User: What is the target, and where does the binder sit?

Reply: It is a transporter substrate-binding domain-containing protein from Spartinivicinus, possibly just one domain. The site spans helices, strands and loops, mixing charged, aromatic and aliphatic side chains. Every structure and binding outcome here is predicted from modeled complexes, not measured.

User: The target is: MSVTTLTCANSFTVGVEDIDYYPFYRYKNKEYSGAAYDILEAFAKKNNYTFTYKGMPITRLLKSYLNGEVDFKFPDNIYWGQQDKKNYSVTYSQPVLKFIDGGLVKPENKGKGIEWLKRLGTLRGFTAWDYLDLIKAKKISLRGVSSLDSLIKQVVSDRLDAAYFNVHVASYYLKHELNKEGVVIFDESLPHTKSNYHLSSIKHAKIINQFNQFLLEEQTSIKKIIEKYELD

The starting binder, an 80-residue minibinder, is: MEDEKAAREQIREKAQTIVDGYEENGGKFTREQAHLFLDLIQLAKEKGFEETAESLSSQLSSADTYEEEIQILKDFLASS

A model of the two together, with the target as the first chain:
């Protein structure tokens, strides 16, 4: 009777983004890692599920997910891709990880406020939604740069007043990749966006409900994971 | 006429921005840059270029890597 408890019938594929967005998640060399991985693996272990993580470019990931080629998608959000999703019944988990897109400034400029900010940097082509009206009114200039590294360097060298970027990704990169912790920091007095990453499924609403219960019951373990990745 | 020409140029400029960002960043993307592929498809739809949007969506969603997606955009830019 006991041998069947190892059945791979509880094996599922999680479609994930093929990018490095550490500490939230990273897909590299066909391996998934980061805070999301640890949370999902803890859930899988508790429920005797086996998750396989399939990294894909974002465009292919959305199509593969909607076509039923993967069982779950992470990250997801009810506000993303609404037109493409309108004919599908997507079930979303409760929030898994919180994120902030915001202004990063030199420490001596923290708290000087929006009136001080004249030169904003973003990644080229990215829309800084929190600042659109100010840019349109020419109260703030916008410079698009090619990389996070260049963006940080231009703030440090006073060619930009602030960088607009994911706060946790930038802070983790500064501390652990550049060994320059704190040379720019998040200024919450500037316009910013707070939102969440969710796990979703079209095919497995019941498993999403189990995952929601896991998030509720295992708050202490999840808090430790979040602290491990400096996402608190 | 001028509106259609301007819209076509906006679509091409966004595609060029994606290609340039990939090459300038040494073949690496952040999530923000990777999302621009979706933004490009949506821009084409919003500007009424439905056939272009569907062609780009079909080709891009069939790619296994961002390198393949970049080549698709380069081919798009070369075709005028």
């Amino acid at each position: 009777m006991s041998v069947t408890t190892l059945t791979c019938a509880n094996s599922f594929t999680v479609g994930v983004e093929d990018i490095d967005y550490y500490p939230f998640y990273r897909y590299k060399n066909k391996e998934y890692s980061g805070a999301a991985y640890d949370i999902l693996e803890a859930f899988a272990k508790k429920n005797n599920y086996t998750f396989t993580y399939k990294g894909m470019p974002i465009t292919r990931l959305l199509k593969s997910y909607l076509n039923g080629e993967v069982d779950f998608k992470f990250p997801d959000n009810i506000y993303w891709g609404q037109q493409d999703k309108k004919n599908y019944s997507v079930t979303y988990s409760q929030p898994v990880l919180k994120f902030i897109d915001g202004g990063l400034v030199k420490p001596e400029n923290k708290g000087k406020g929006i009136e001080w900010l004249k030169r904003l940097g973003t990644l080229r082509g990215f829309t800084a939604w929190d600042y659109l009206d100010l840019i349109k009114a020419k109260k703030i200039s916008l410079r698009g740069v090619s990389s996070l590294d260049s963006l940080i360097k231009q703030v440090v060298s006073d060619r930009l007043d602030a960088a607009y970027f994911n706060v946790h990704v930038a802070s983790y990169y500064l501390k652990h990749e550049l060994n320059k912790e704190g040379v720019v920091i998040f200024d919450e007095s500037l316009p910013h966006t707070k939102s969440n990453y969710h796990l979703s499924s079209i095919k497995h609403a019941k498993i999403i409900n189990q995952f929601n219960q896991f998030l509720l019951e295992e708050q202490t373990s999840i808090k430790k994971i979040i602290e491990k990745y400096e996402l608190d | 006429m001028e509106d259609e020409k301007a819209a076509r140029e906006q679509i091409r400029e966004k595609a060029q921005t994606i290609v340039d960002g990939y090459e300038e960043n040494g073949g690496k993307f952040t999530r923000e840059q990777a999302h621009l592929f979706l933004d490009l498809i949506q821009l084409a739809k919003e500007k009424g270029f439905e056939e272009t949007a569907e062609s780009l969506s079909s080709q891009l969603s069939s790619a296994d890597t961002y390198e393949e997606e970049i080549q698709i955009l380069k081919d798009f830019l070369a075709s005028s």

Is binder Ser61 to Asp expected to keep, gain or lose binding?

Reply: It is likely to lose a great deal. Ser61, in helix 3, rests against target Thr59 and Lys63. Aspartate might seem suited to that lysine, but the complex cannot be modeled with confidence.

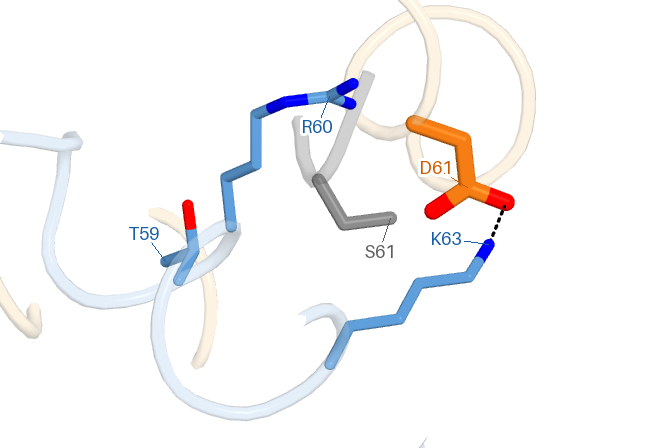
Ser61 to Asp near target Thr59, Arg60 and Lys63, with the old side chain gray, the new one orange and target residues blue. These views use one predicted model apiece and draw its polar contacts as dashes; the description keeps to bonds found in a majority of the models.

User: Do Arg31 to Trp and Glu69 to Gln push affinity up or down?

Reply: Far down, by prediction. In helix 2, tryptophan still reaches target Glu17, Tyr21 and Trp80, but gives up arginine's salt bridge to Glu17 and hydrogen bond to Tyr25. Gln69's new hydrogen bond to target Thr59 apparently cannot compensate, though neither mutation is isolated.

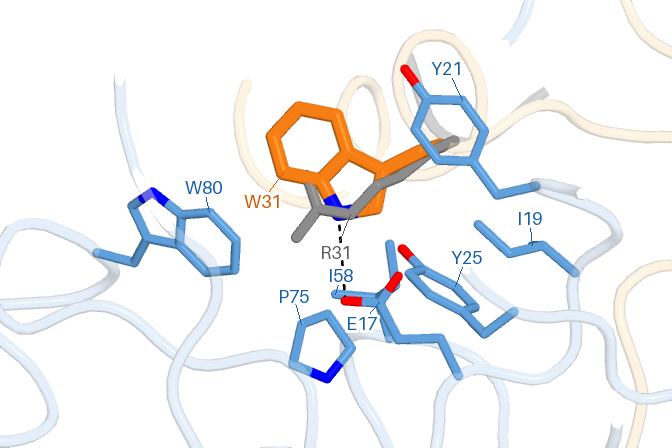
Arg31 to Trp among target Glu17, Tyr21, Tyr25 and Trp80.

User: Does binding fall after Asp64 to Glu with Glu69 to Ile?

Reply: Yes, it is predicted to fall. Ile69 settles against target Pro57, but the longer Glu64 loses the loop's salt bridge to target Arg60, a plausible cause.

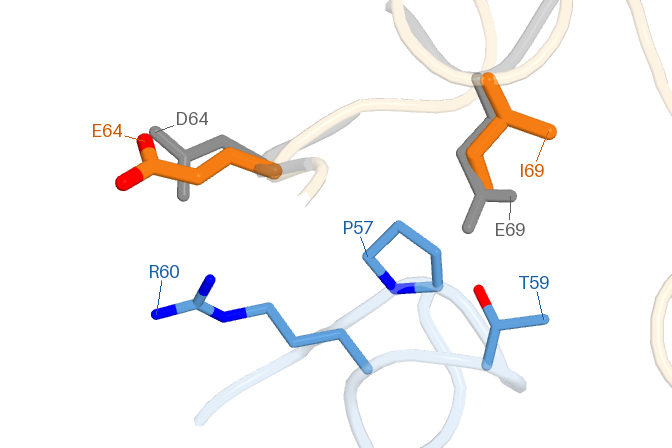
Glu69 to Ile and Asp64 to Glu near target Pro57, Thr59 and Arg60.

User: How does Ser61 to Val compare with the best design so far?

Reply: It probably underperforms by a wide margin. Valine keeps contact with target Lys63 but loses Thr59. Together with the aspartate result, this suggests a spot suited to something small and neutral.

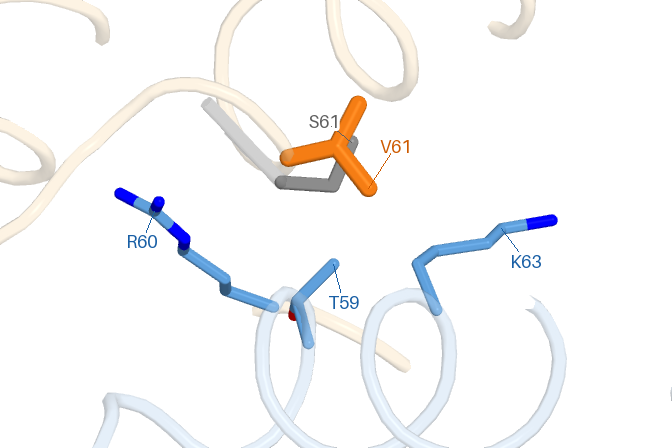
Ser61 to Val near target Thr59, Arg60 and Lys63.

User: Should His35 to Ile with Leu36 to Tyr keep, gain or lose binding?

Reply: The candidate is likely to keep about the same binding, so the starting design stays. Ile35, like histidine, only grazes target Ile58. Leu36 lies against target Gly125, and tyrosine adds hydrogen bonds to the backbone of Arg124 and Phe126, without evident benefit.

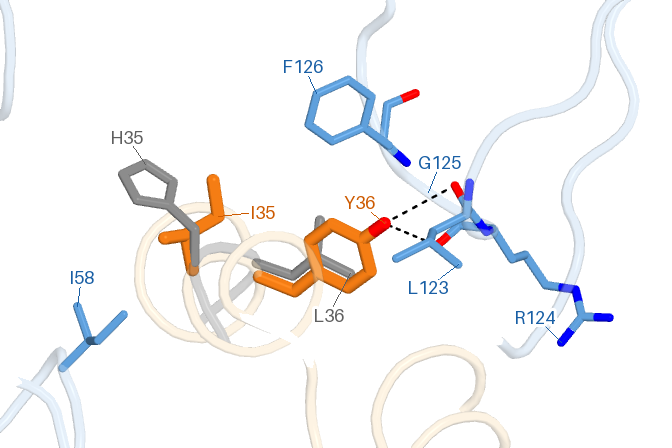
Leu36 to Tyr and His35 to Ile near target Ile58, Arg124, Gly125 and Phe126.

User: Which way do Thr17 to Gln and Ile41 to Gln move affinity?

Reply: Sharply down, in the prediction. Helix 1 loses threonine's packing against target Arg124, and Gln41 loses isoleucine's faint touch on target Thr59. Binder Leu60 also leaves Thr59. Either mutation could be responsible.

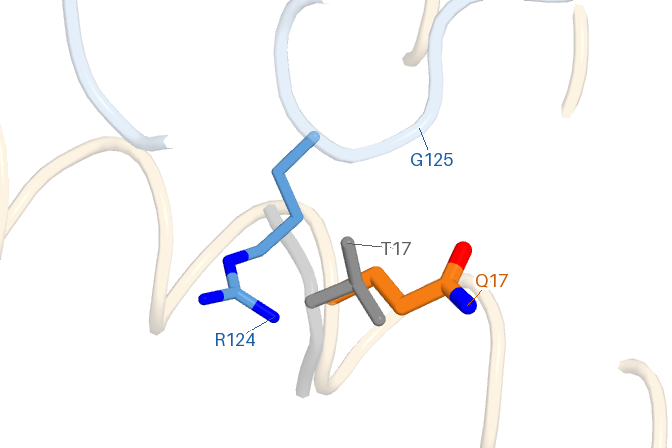
Thr17 to Gln beside target Arg124 and Gly125.

User: After Lys14 to Thr, does binding go down?

Reply: No, it is expected to stay about level, and the mutation is not kept. Lysine only brushes target Gly125, so losing that contact probably costs little.

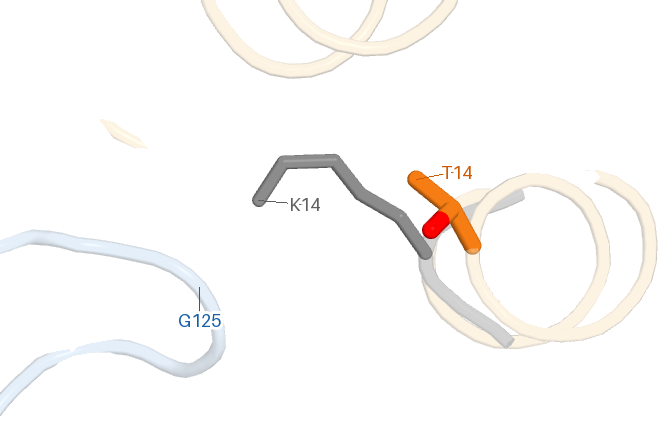
Lys14 to Thr near target Gly125.

User: Evaluate Glu32 to Tyr with Ala63 to Asn.

Reply: This candidate is predicted to do far worse, with no reliable placement on the target. Glu32 hydrogen-bonds to target Tyr21 and nestles against Phe126 and Phe165, where a ring may not fit. Ala63 hardly reaches target Pro57 and Arg60, but its mutation may also contribute.

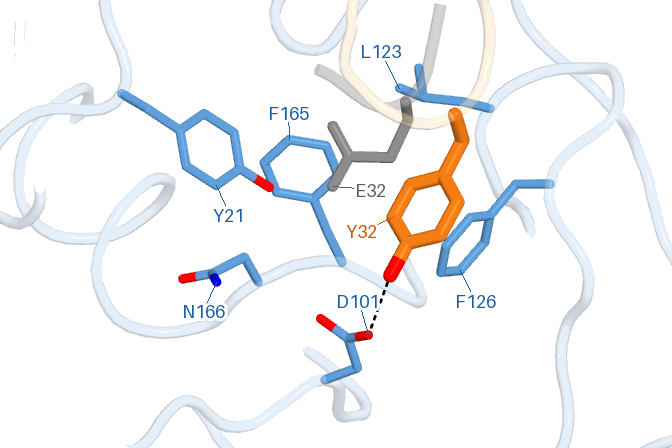
Glu32 to Tyr among target Tyr21, Phe126 and Phe165.

User: Would Leu60 to Tyr keep, gain or lose binding?

Reply: It is likely to lose heavily. Both side chains lie against target Thr59 from helix 3, so the contacts do not explain the drop.

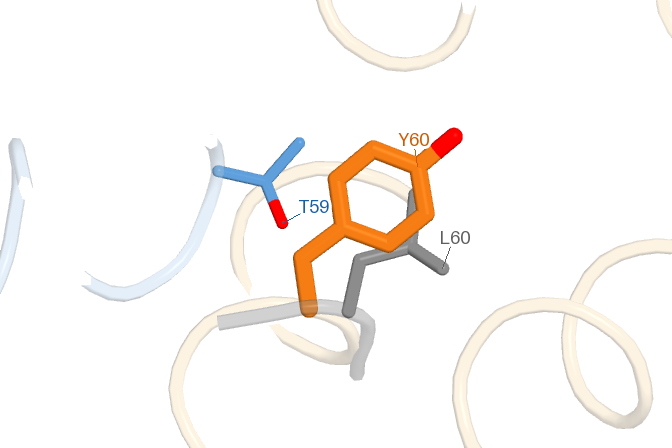
Leu60 to Tyr beside target Thr59.

User: Does Gly21 to Asn send affinity up or down?

Reply: Up, by prediction, making this the best design so far. Glycine in helix 1 scarcely touches target Ser146. Asparagine hydrogen-bonds to both the side chain and backbone of target Arg124, which probably steadies this helix on the target.

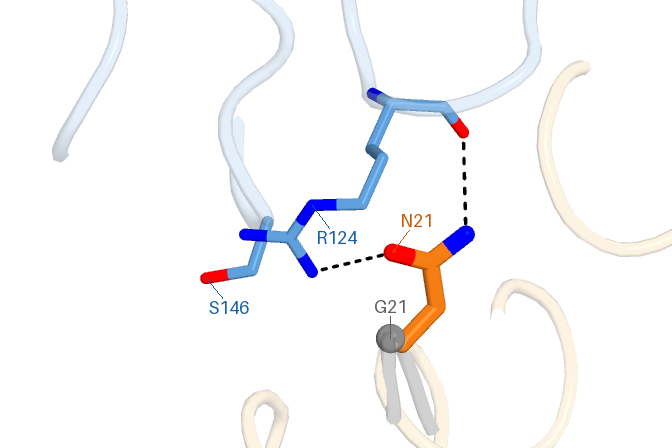
Gly21 to Asn near target Arg124 and Ser146.

User: With Asn21 in place, does His35 to Trp lower binding?

Reply: Yes, predicted binding drops steeply. Histidine only skims target Ile58, whereas tryptophan reaches target Leu62, Leu66, Gly81, Asp84 and Lys85. The binder shifts, and its Thr17 and Asn21 let go of target Arg124, apparently a poor trade.

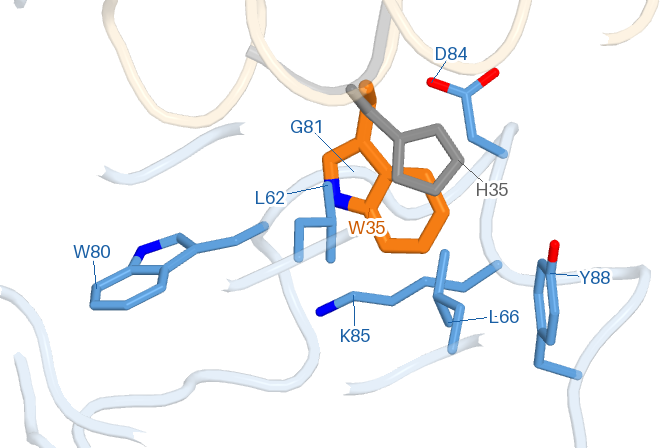
His35 to Trp near target Leu62, Trp80, Asp84 and Lys85, with the old binder laid onto the new pose.

User: How do Lys45 to Arg and Ser58 to Asp compare with the best design so far?

Reply: They probably outperform it, and both carry forward. Arg45 keeps lysine's salt bridge to target Asp84. In helix 3, where serine has no steady contact, Asp58 pairs with target Lys63. Binder His35 also engages target Glu17 and Ile58. Complementary charge may explain the gain, but the mutations share the credit.

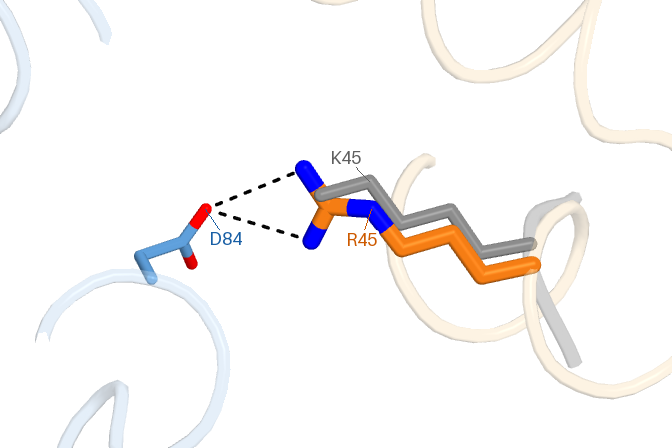
Lys45 to Arg beside target Asp84.

User: Are Arg31 to Gly and Leu36 to Pro expected to keep, gain or lose binding?

Reply: They are likely to lose a lot. Glycine strips away arginine's contacts with target Glu17, Tyr25 and Trp80. Proline still touches target Gly125, but both new residues tend to destabilize helices, so helix 2 itself may suffer.

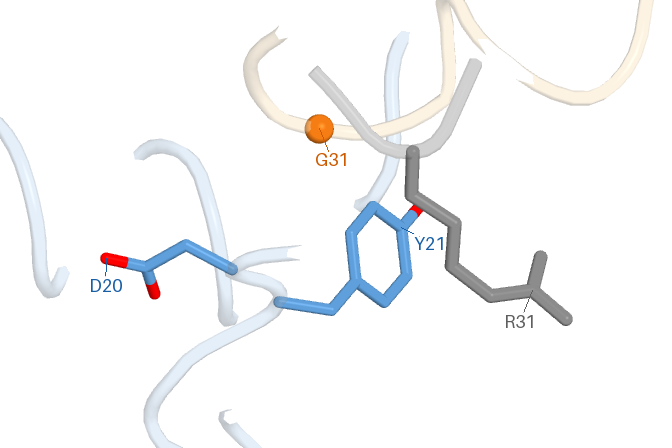
Arg31 to Gly near target Asp20 and Tyr21, with the old binder laid onto the new pose.

User: Do Glu32 to Gln and Leu38 to Glu push affinity up or down?

Reply: Down, in the prediction. Gln32 keeps the hydrogen bond to target Tyr21 and removes a like charge near target Asp101, but loses Leu123. Glu38 loses target Thr59 and puts a charge against hydrophobic Ile58, which may be costly. The salt bridge from binder Asp58 also disappears.

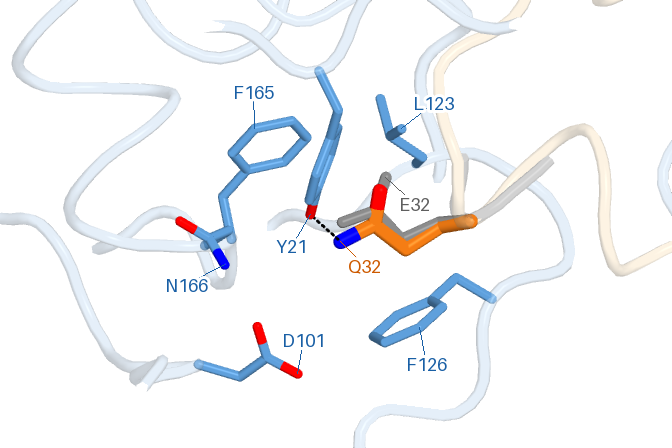
Glu32 to Gln among target Tyr21, Asp101, Phe126 and Phe165.

User: Does binding go down after His35 to Trp with Glu69 to Asn?

Reply: No, it is predicted to rise, and both carry forward. Tryptophan gives up histidine's hydrogen bond to target Glu17 and lies against Ile58 and Trp80, while binder Leu38 gains target Leu62. Asn69, like glutamate, only grazes target Pro57 and Thr59. Unlike the earlier Trp35 candidate, this one retains its hold on target Arg124. It also has Arg45, Asp58 and Asn69, so the effect of tryptophan seems to depend on context.

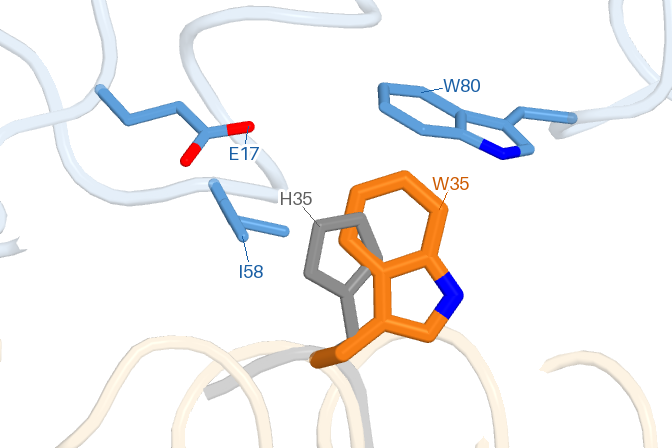
His35 to Trp near target Glu17, Ile58 and Trp80.

User: Evaluate Tyr66 to Glu against the best design so far.

Reply: It probably falls far short, and its placement is uncertain. Tyr66 in helix 4 covers target Asp18, Ile19 and Pro57 and hydrogen-bonds to the backbone of Ile58. Glutamate removes the ring and may be repelled by Asp18.

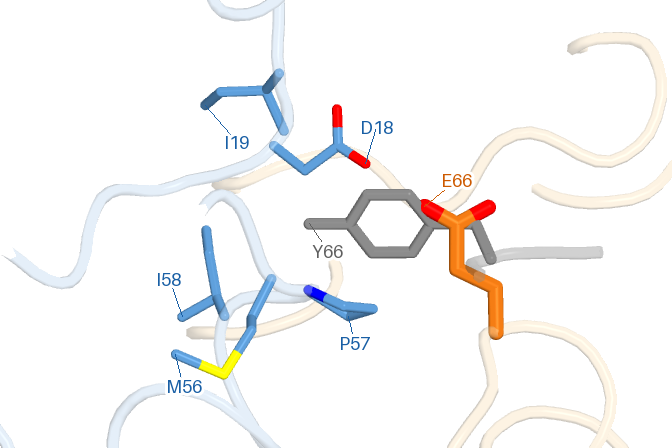
Tyr66 to Glu near target Asp18, Ile19, Pro57 and Ile58.

User: Which design is best overall?

Reply: The one combining Gly21 to Asn, His35 to Trp, Lys45 to Arg, Ser58 to Asp and Glu69 to Asn. It is predicted to bind far better than the start, with a confidently modeled interface.

Its sequence is: MEDEKAAREQIREKAQTIVDNYEENGGKFTREQAWLFLDLIQLAREKGFEETAESLSDQLSSADTYEENIQILKDFLASS

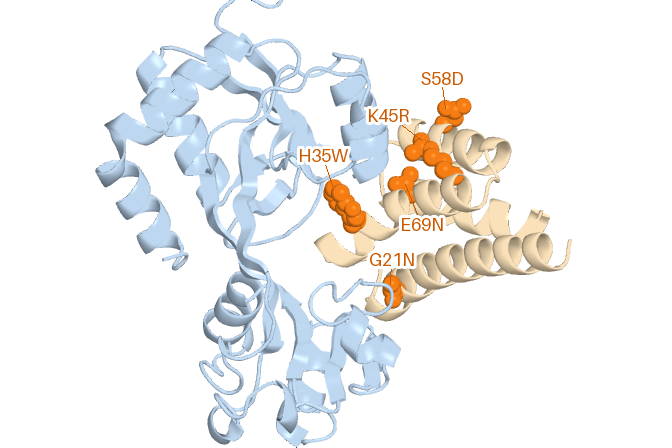
The final complex, with the target pale blue, the binder pale orange and side chains that differ from the start as orange spheres.

User: What does this target want from a binder?

Reply: The predictions favor a helix 2 core: binder Arg31 paired with target Glu17, Glu32 bonded to target Tyr21, and hydrophobic Leu38 against target Ile58. Trp35 suits target Ile58 and Trp80, but only in the right context. On the flanks, they favor binder Thr17, Asn21 and Glu24 around target Arg124, and aromatic Tyr66 over target Ile19 and Pro57. Binder Arg45, Asp58 and Asp64 supply opposite charges for target Asp84, Lys63 and Arg60, respectively.

They disfavor Asp or Val at binder position 61, Tyr at 60 and Glu at 66. Combinations that replace Arg31, Glu32 or Asp64, or put helix breakers in helix 2, also fare worse, as does gaining contacts at the cost of the hold on target Arg124.